# Mutating a nanobody against a Sulfolobaceae HEPN domain-containing protein

The target was a HEPN domain-containing protein from Sulfolobaceae.

Target sequence: MSGNRVRLLKKRALRFLDEAKRDLNEGYYDIGAFHVEQALQLYVKAVIFELFGKEYEGHGIRELISYLSKLLKENAYEDLAKKINELIAEYRQQLIAIEDAYIDSRYESIEYESEDLKPLIEVTEIIVKFLEEVVKIVKLG

Starting nanobody, numbered sequentially: EVQLVESGGGLVQAGESLRLSCAASGSTPGIASMGWYRQPPGKQREGVAAILLGIYPKYAESVKGRFAISKANAKNTVYLQMNSLRPEDTAVYYCKVEYALREYWGQGTQVTVSS

Every structure and binding outcome here was predicted by a model, and none was measured experimentally.

## I31L and L52T

In the starting nanobody, Ile31 of CDR1 rested on the target's Phe130, and Leu52 of CDR2 on its Ile137. By the model, the mutant was much less likely to bind. It had no reliable placement on the target. Threonine is shorter and more polar than leucine and may have covered Ile137 poorly, though reshaping residue 31 could also have mattered.

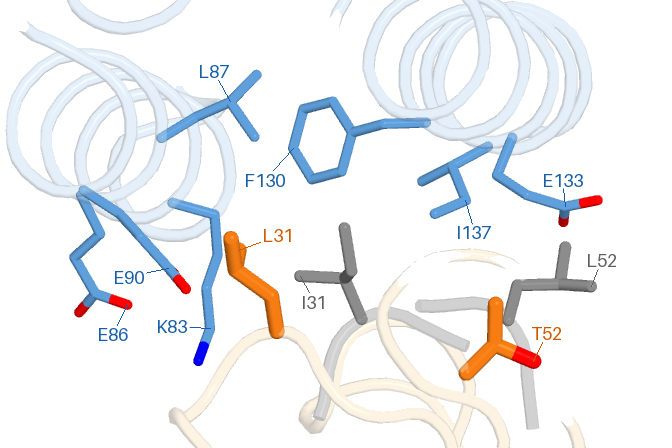
I31L and L52T near target Phe130 and Ile137, with old side chains gray, new ones orange and target residues blue. These views use one predicted model apiece and draw its polar contacts as dashes; the description keeps to bonds found in a majority of the models.

## L53D and L101G

Binder Leu53 sat against target Phe130, Glu133, Val134 and Ile137, while Leu101 in CDR3 lay along Glu125, Val128 and Lys129. Predicted binding became far less likely, with no trustworthy complex. Aspartate probably suited a greasy patch edged by glutamate badly, and glycine removed the other side chain altogether.

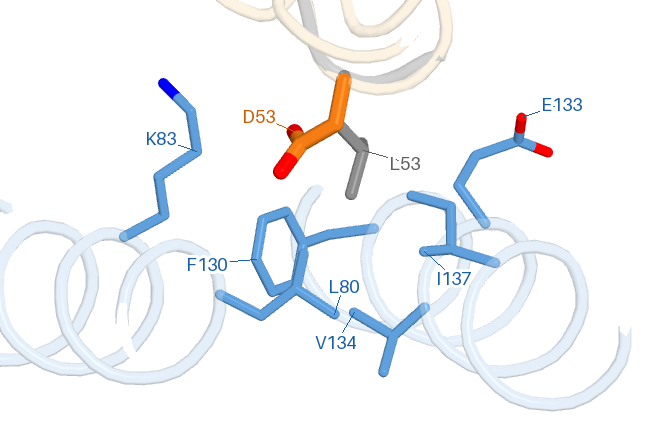
L53D, overlaid on the earlier pose, beside target Phe130, Glu133, Val134 and Ile137.

## L53R and Y56I

Leu53 was changed along with its CDR2 neighbor Tyr56, which hydrogen-bonded to target Asp79 and also touched Leu80 and Ile137. The model rated this mutant much less likely to bind and could not place it. Arginine might have had to bury its charge, and isoleucine lacks tyrosine's ring and hydroxyl.

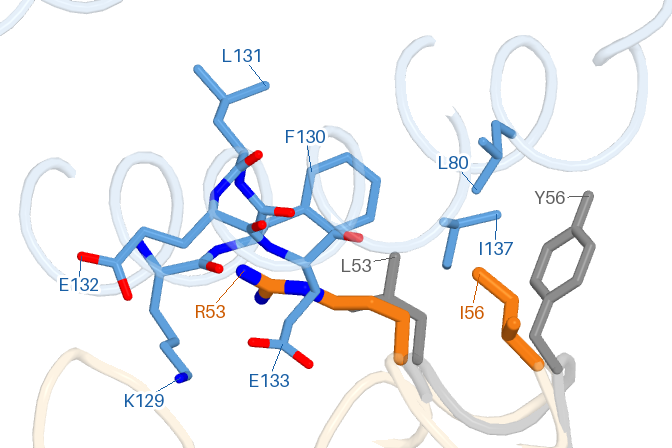
L53R and Y56I, overlaid on the earlier pose, near target Leu80, Phe130 and Ile137.

## L53F and L101I

These mutations kept both binder positions hydrophobic, Leu53 having faced target Phe130 and Val134, and Leu101 Val128. The modelled likelihood of binding fell sharply. No dependable pose emerged, suggesting that at least one site needed leucine's shape as well as its hydrophobicity.

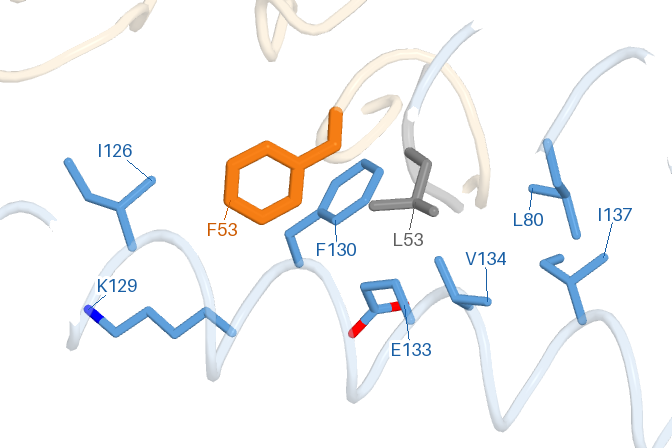
L53F among target Leu80, Phe130, Val134 and Ile137.

## I31Q and A100N

Amides replaced binder Ile31, next to target Phe130, and Ala100, which sat against target Glu125 and Ile126. This mutant was predicted to be far less likely to bind. Its position was uncertain, but larger polar groups could have been hard to accommodate, particularly where only a methyl had been.

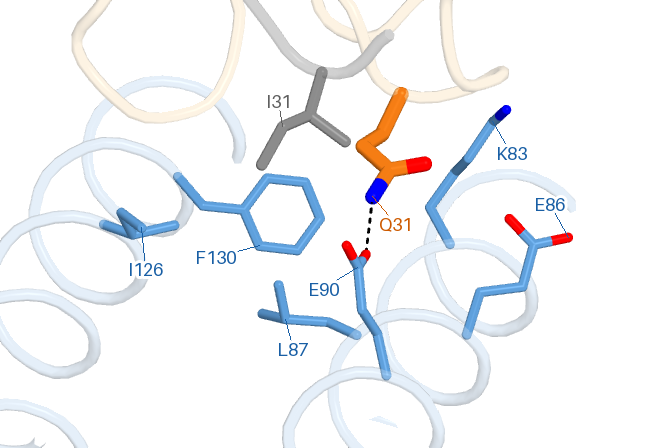
I31Q near target Leu87, Glu90 and Phe130.

## S33E and Y99V

Binder Ser33 hydrogen-bonded to target Glu133, and Tyr99 only grazed Lys129. The model found the mutant more likely to bind, and it became the current lead.

The new Glu33 formed a salt bridge with target Lys136, though it also lay against the similarly charged Glu133. Val99 made no lasting contact. Binder Ala32 settled against target Lys129 and Glu133, while Ile31 left Phe130. The salt bridge was a plausible source of the gain, but the mutations were not tested separately.

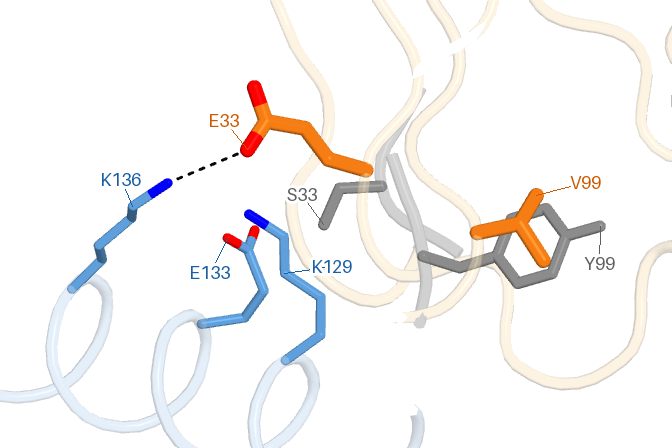
S33E and Y99V with target Lys129, Glu133 and Lys136.

## P29E and V99R

In the current lead, Pro29 just brushed target Tyr91, and Val99 had no regular partner. Binding became more likely by the model, so both mutations were carried forward.

Arg99 formed a salt bridge with target Glu122, a sensible pairing on that acidic stretch of helix. Glu29 ended up near target Glu90, which would not obviously help. Binder Ile55 also picked up target Leu80, and Ala32 lost Glu133. Arginine seemed the likelier contributor.

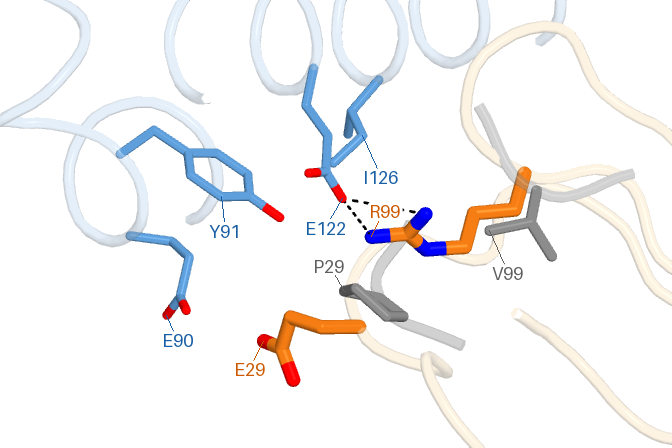
P29E and V99R near target Glu90, Tyr91, Glu122 and Ile126.

## R99F and R102N

Two CDR3 arginines were replaced: Arg99, paired with target Glu122, and Arg102, whose original salt bridge to target Glu125 had dwindled to a glancing contact. The mutant was much less likely to bind, according to the model.

Phe99 merely skimmed target Lys129, and Asn102 held no consistent contact. Binder Leu101 lost target Val128, although Ala32 regained Glu133. Removing both positive charges beside the target's glutamates probably weakened the loop's hold.

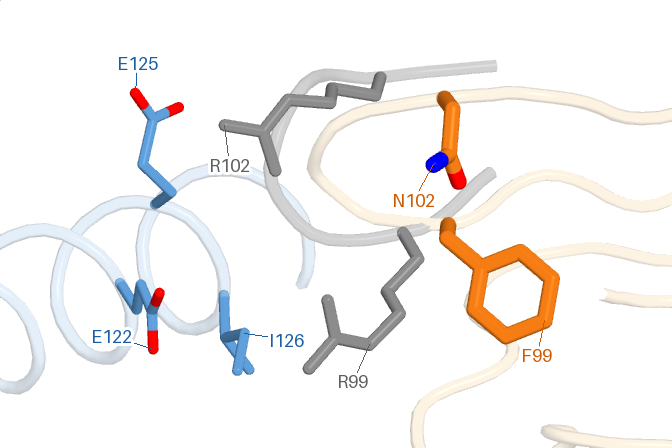
R99F and R102N near target Glu122, Glu125 and Ile126.

## L52F and L101V

Binder Leu52 now touched target Lys136 and Ile137, and Leu101 still spanned Glu125, Val128 and Lys129. With these mutations the predicted chance of binding dropped steeply, and no credible complex formed. Phenylalanine may have crowded its site, or valine may have been too short for its own.

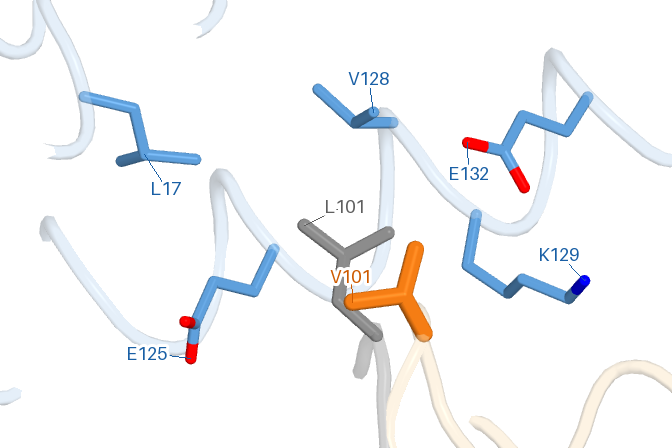
L101V, overlaid on the earlier pose, beside target Glu125, Val128 and Lys129.

## Y56K and K58T

By this point binder Tyr56 lay on target Ile137 and Leu140, and Lys58 sat near another positive charge, target Lys136. The model judged binding far less likely and found no convincing arrangement. Any relief from removing Lys58 was perhaps outweighed by putting a new lysine against hydrophobic side chains.

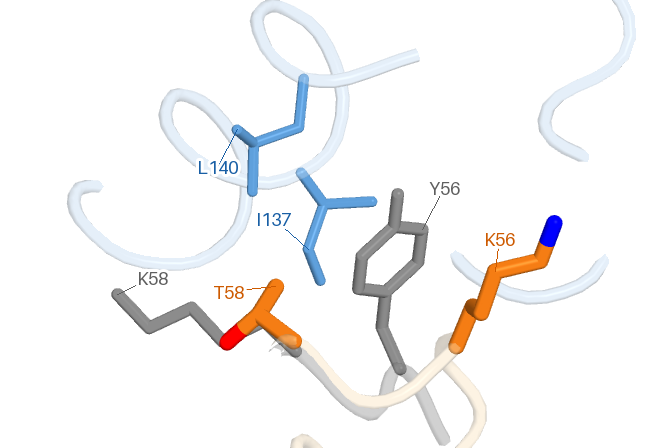
Y56K and K58T, overlaid on the earlier pose, near target Ile137 and Leu140.

## L52F and A100G

Here phenylalanine replaced the binder leucine touching target Lys136 and Ile137, and glycine replaced the alanine touching Glu125 and Ile126. The result was a mutant much less likely to bind in the model, without a reliable pose. L52F was common to two such mutants, which cast suspicion on its bulk, though glycine could also have loosened CDR3.

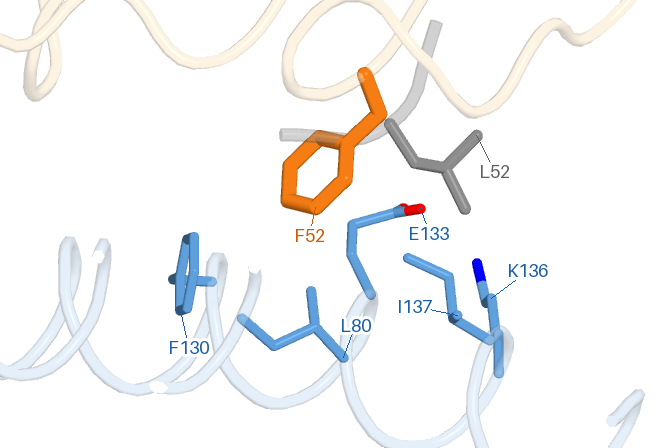
L52F near target Glu133, Lys136 and Ile137.

## G30F and K58I

Binder Gly30 made only faint contact with target Tyr91 and Ile126, while Lys58 remained near target Lys136. By the model this mutant was more likely to bind, and it took over as the current lead.

Phe30 nestled among target Glu86, Leu87, Glu90, Tyr91, Ile126 and Phe130. Its ring apparently filled a largely hydrophobic site between helices that glycine had left open. Ile58 only brushed target Leu140, but it removed a possible repulsion, so either mutation may have helped.

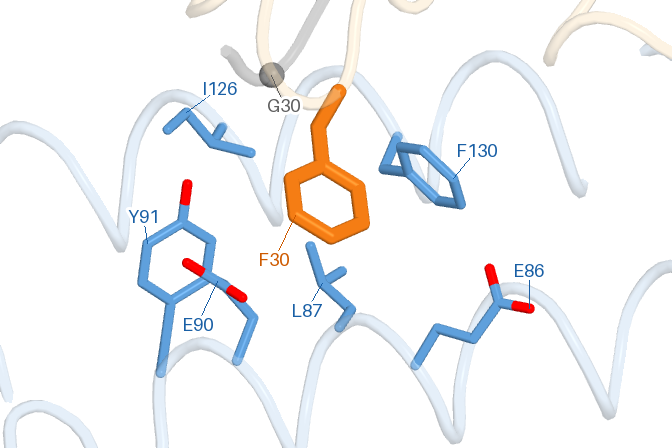
G30F among target Glu86, Leu87, Glu90, Tyr91, Ile126 and Phe130.

## L53W and L101Y

Aromatics replaced two binder leucines. Leu53 occupied the patch around target Phe130 and Val134, with its backbone now hydrogen-bonded to Lys83, and Leu101 lay along Glu125, Val128 and Lys129. Modelled binding was far less likely, and the nanobody could not be placed with confidence. One or both rings were probably too large.

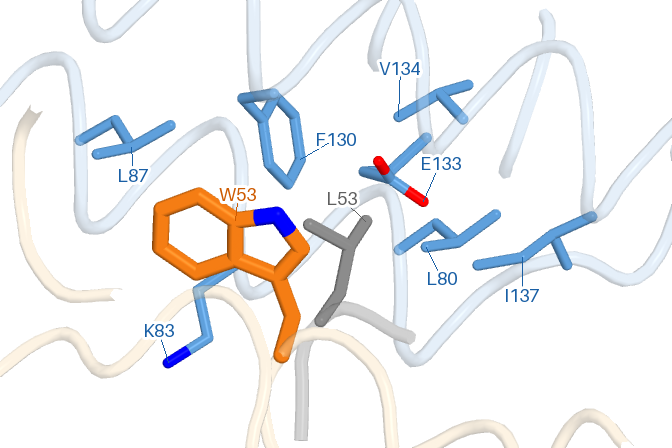
L53W near target Lys83, Phe130, Val134 and Ile137.

## E29P and E33S

These mutations restored the starting residues at binder Glu29, which lightly touched target Tyr91, and Glu33, which paired with Lys136 beside Glu133. The model considered the mutant less likely to bind.

Neither Pro29 nor Ser33 kept a stable contact, so serine did not recover its original hydrogen bond. This supported the value of the Lys136 salt bridge without excluding a role for residue 29.

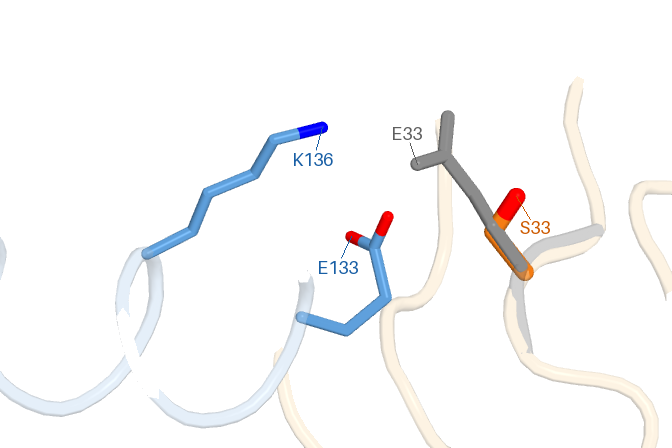
E33S beside target Glu133 and Lys136.

## Y56L and L101R

Binder Tyr56 covered target Ile137 and Leu140, and Leu101 covered Val128 and its neighbors. Binding was predicted to be much less likely.

The nanobody adopted a different pose. Leu56 moved to the site around target Leu87, Tyr91 and Phe130, where Phe30 had been, and Arg101 hydrogen-bonded to the backbone of target Ala76. Losing both original side chains probably undermined the earlier orientation, and the new contacts did not compensate.

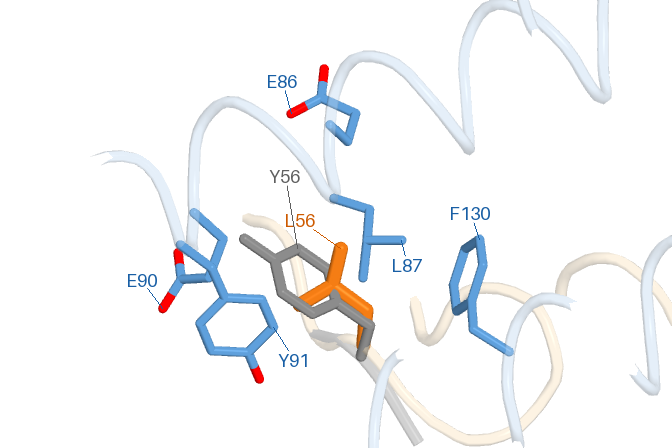
Y56L, with the earlier binder overlaid on the new pose, near target Leu87, Tyr91 and Phe130.

## F30Y and L101I

One mutation added a hydroxyl to binder Phe30, in the site lined by target Leu87, Tyr91 and Phe130. The other moved the branch point of Leu101, which touched target Glu125, Val128 and Lys129. The model made this mutant far less likely to bind.

Tyr30 kept target Leu87, Glu90, Tyr91 and Ile126 but lost Glu86 and Phe130. Ile101 lost Lys129, and binder Glu98 came close to target Glu132, a like charge. Both positions may have been sensitive to small changes in shape, though their effects could not be separated.

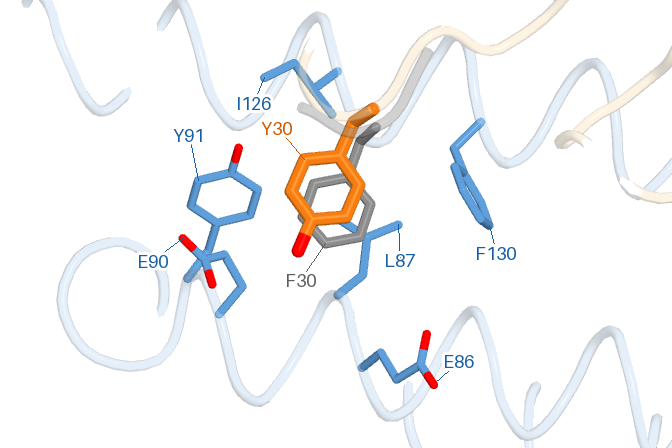
F30Y among target Leu87, Glu90, Tyr91, Ile126 and Phe130.

## Y56N and R102K

Binder Tyr56 reached both Ile137 and Leu140 on the target, whereas Arg102 hardly met Glu125. This pair left the nanobody less likely to bind, by the model.

Asn56 retained Ile137 but lost Leu140, and Lys102 had no persistent partner. Reduced coverage of the hydrophobic surface was the simplest explanation, although the pose survived without the tyrosine.

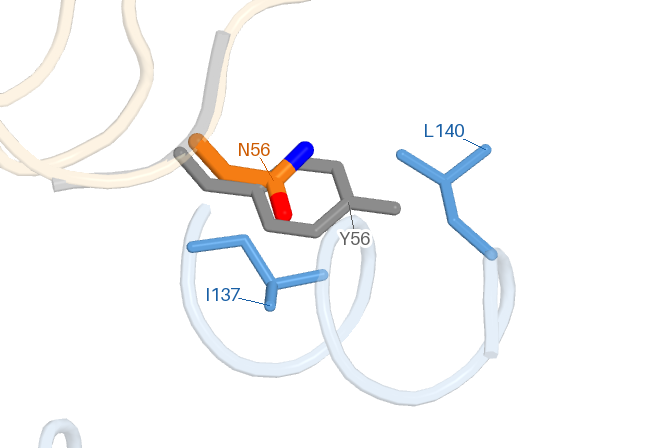
Y56N beside target Ile137 and Leu140.

## L52S and L53A

These adjacent binder leucines together covered target Phe130, Glu133, Val134, Lys136 and Ile137. Shortening both made predicted binding much less likely, with no dependable pose remaining. Serine and alanine presumably left too little side chain to bury this surface.

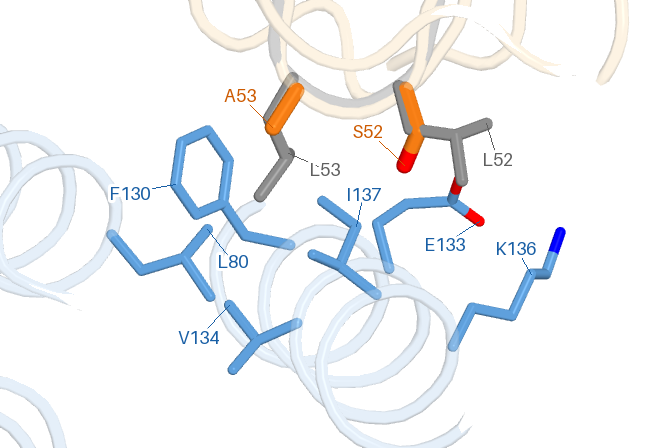
L52S and L53A, overlaid on the earlier pose, near target Phe130, Val134, Lys136 and Ile137.

## The final design

The best design was the lead obtained with G30F and K58I, which differed from the start by P29E, G30F, S33E, K58I and Y99R. The model rated it far more likely to bind than the starting nanobody and was confident in its interface.

Final sequence: EVQLVESGGGLVQAGESLRLSCAASGSTEFIAEMGWYRQPPGKQREGVAAILLGIYPIYAESVKGRFAISKANAKNTVYLQMNSLRPEDTAVYYCKVERALREYWGQGTQVTVSS

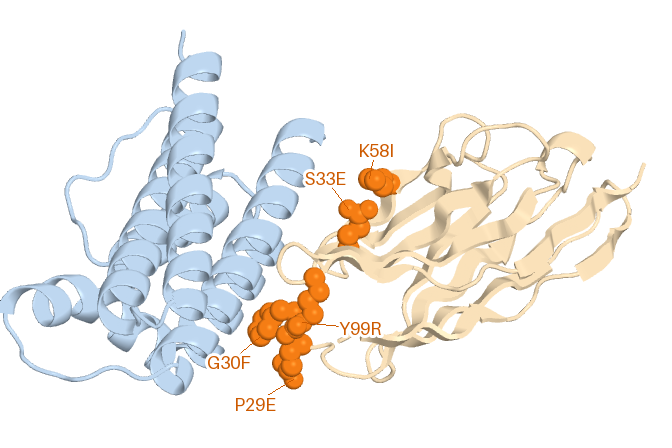
The final complex, with the target pale blue, the binder pale orange and side chains that differ from the start as orange spheres.

## What the predictions favored

The predictions favored closely fitted hydrophobic side chains on the target's helices. Binder Phe30 filled the site around target Leu87, Tyr91, Ile126 and Phe130. In CDR2, Leu52 and Leu53 covered the surface running from target Phe130 to Ile137, Ile55 met Asp79 and Leu80, and Tyr56 reached Ile137 and Leu140. In CDR3, the small Ala100 and the longer Leu101 lay along the target helix from Glu125 to Lys129.

Around this core, the model favored complementary charges: binder Glu33 with target Lys136, Glu98 with Lys129, and Arg99 with Glu122. It tolerated target Glu133 near both of those binder glutamates, and the best design had an uncharged residue at position 58.

The changes to avoid were charged, smaller, bulkier or differently branched replacements for binder Leu52, Leu53 and Leu101, along with loss of the Tyr56 ring or the salt bridges at positions 33 and 99. Mutants altering Ile31, Ala100 or Arg102, or putting tyrosine at position 30, were also predicted to be less likely to bind. Because all mutations came in pairs, these preferences remained inferences, best supported where several substitutions pointed the same way, as at Leu53 and Leu101.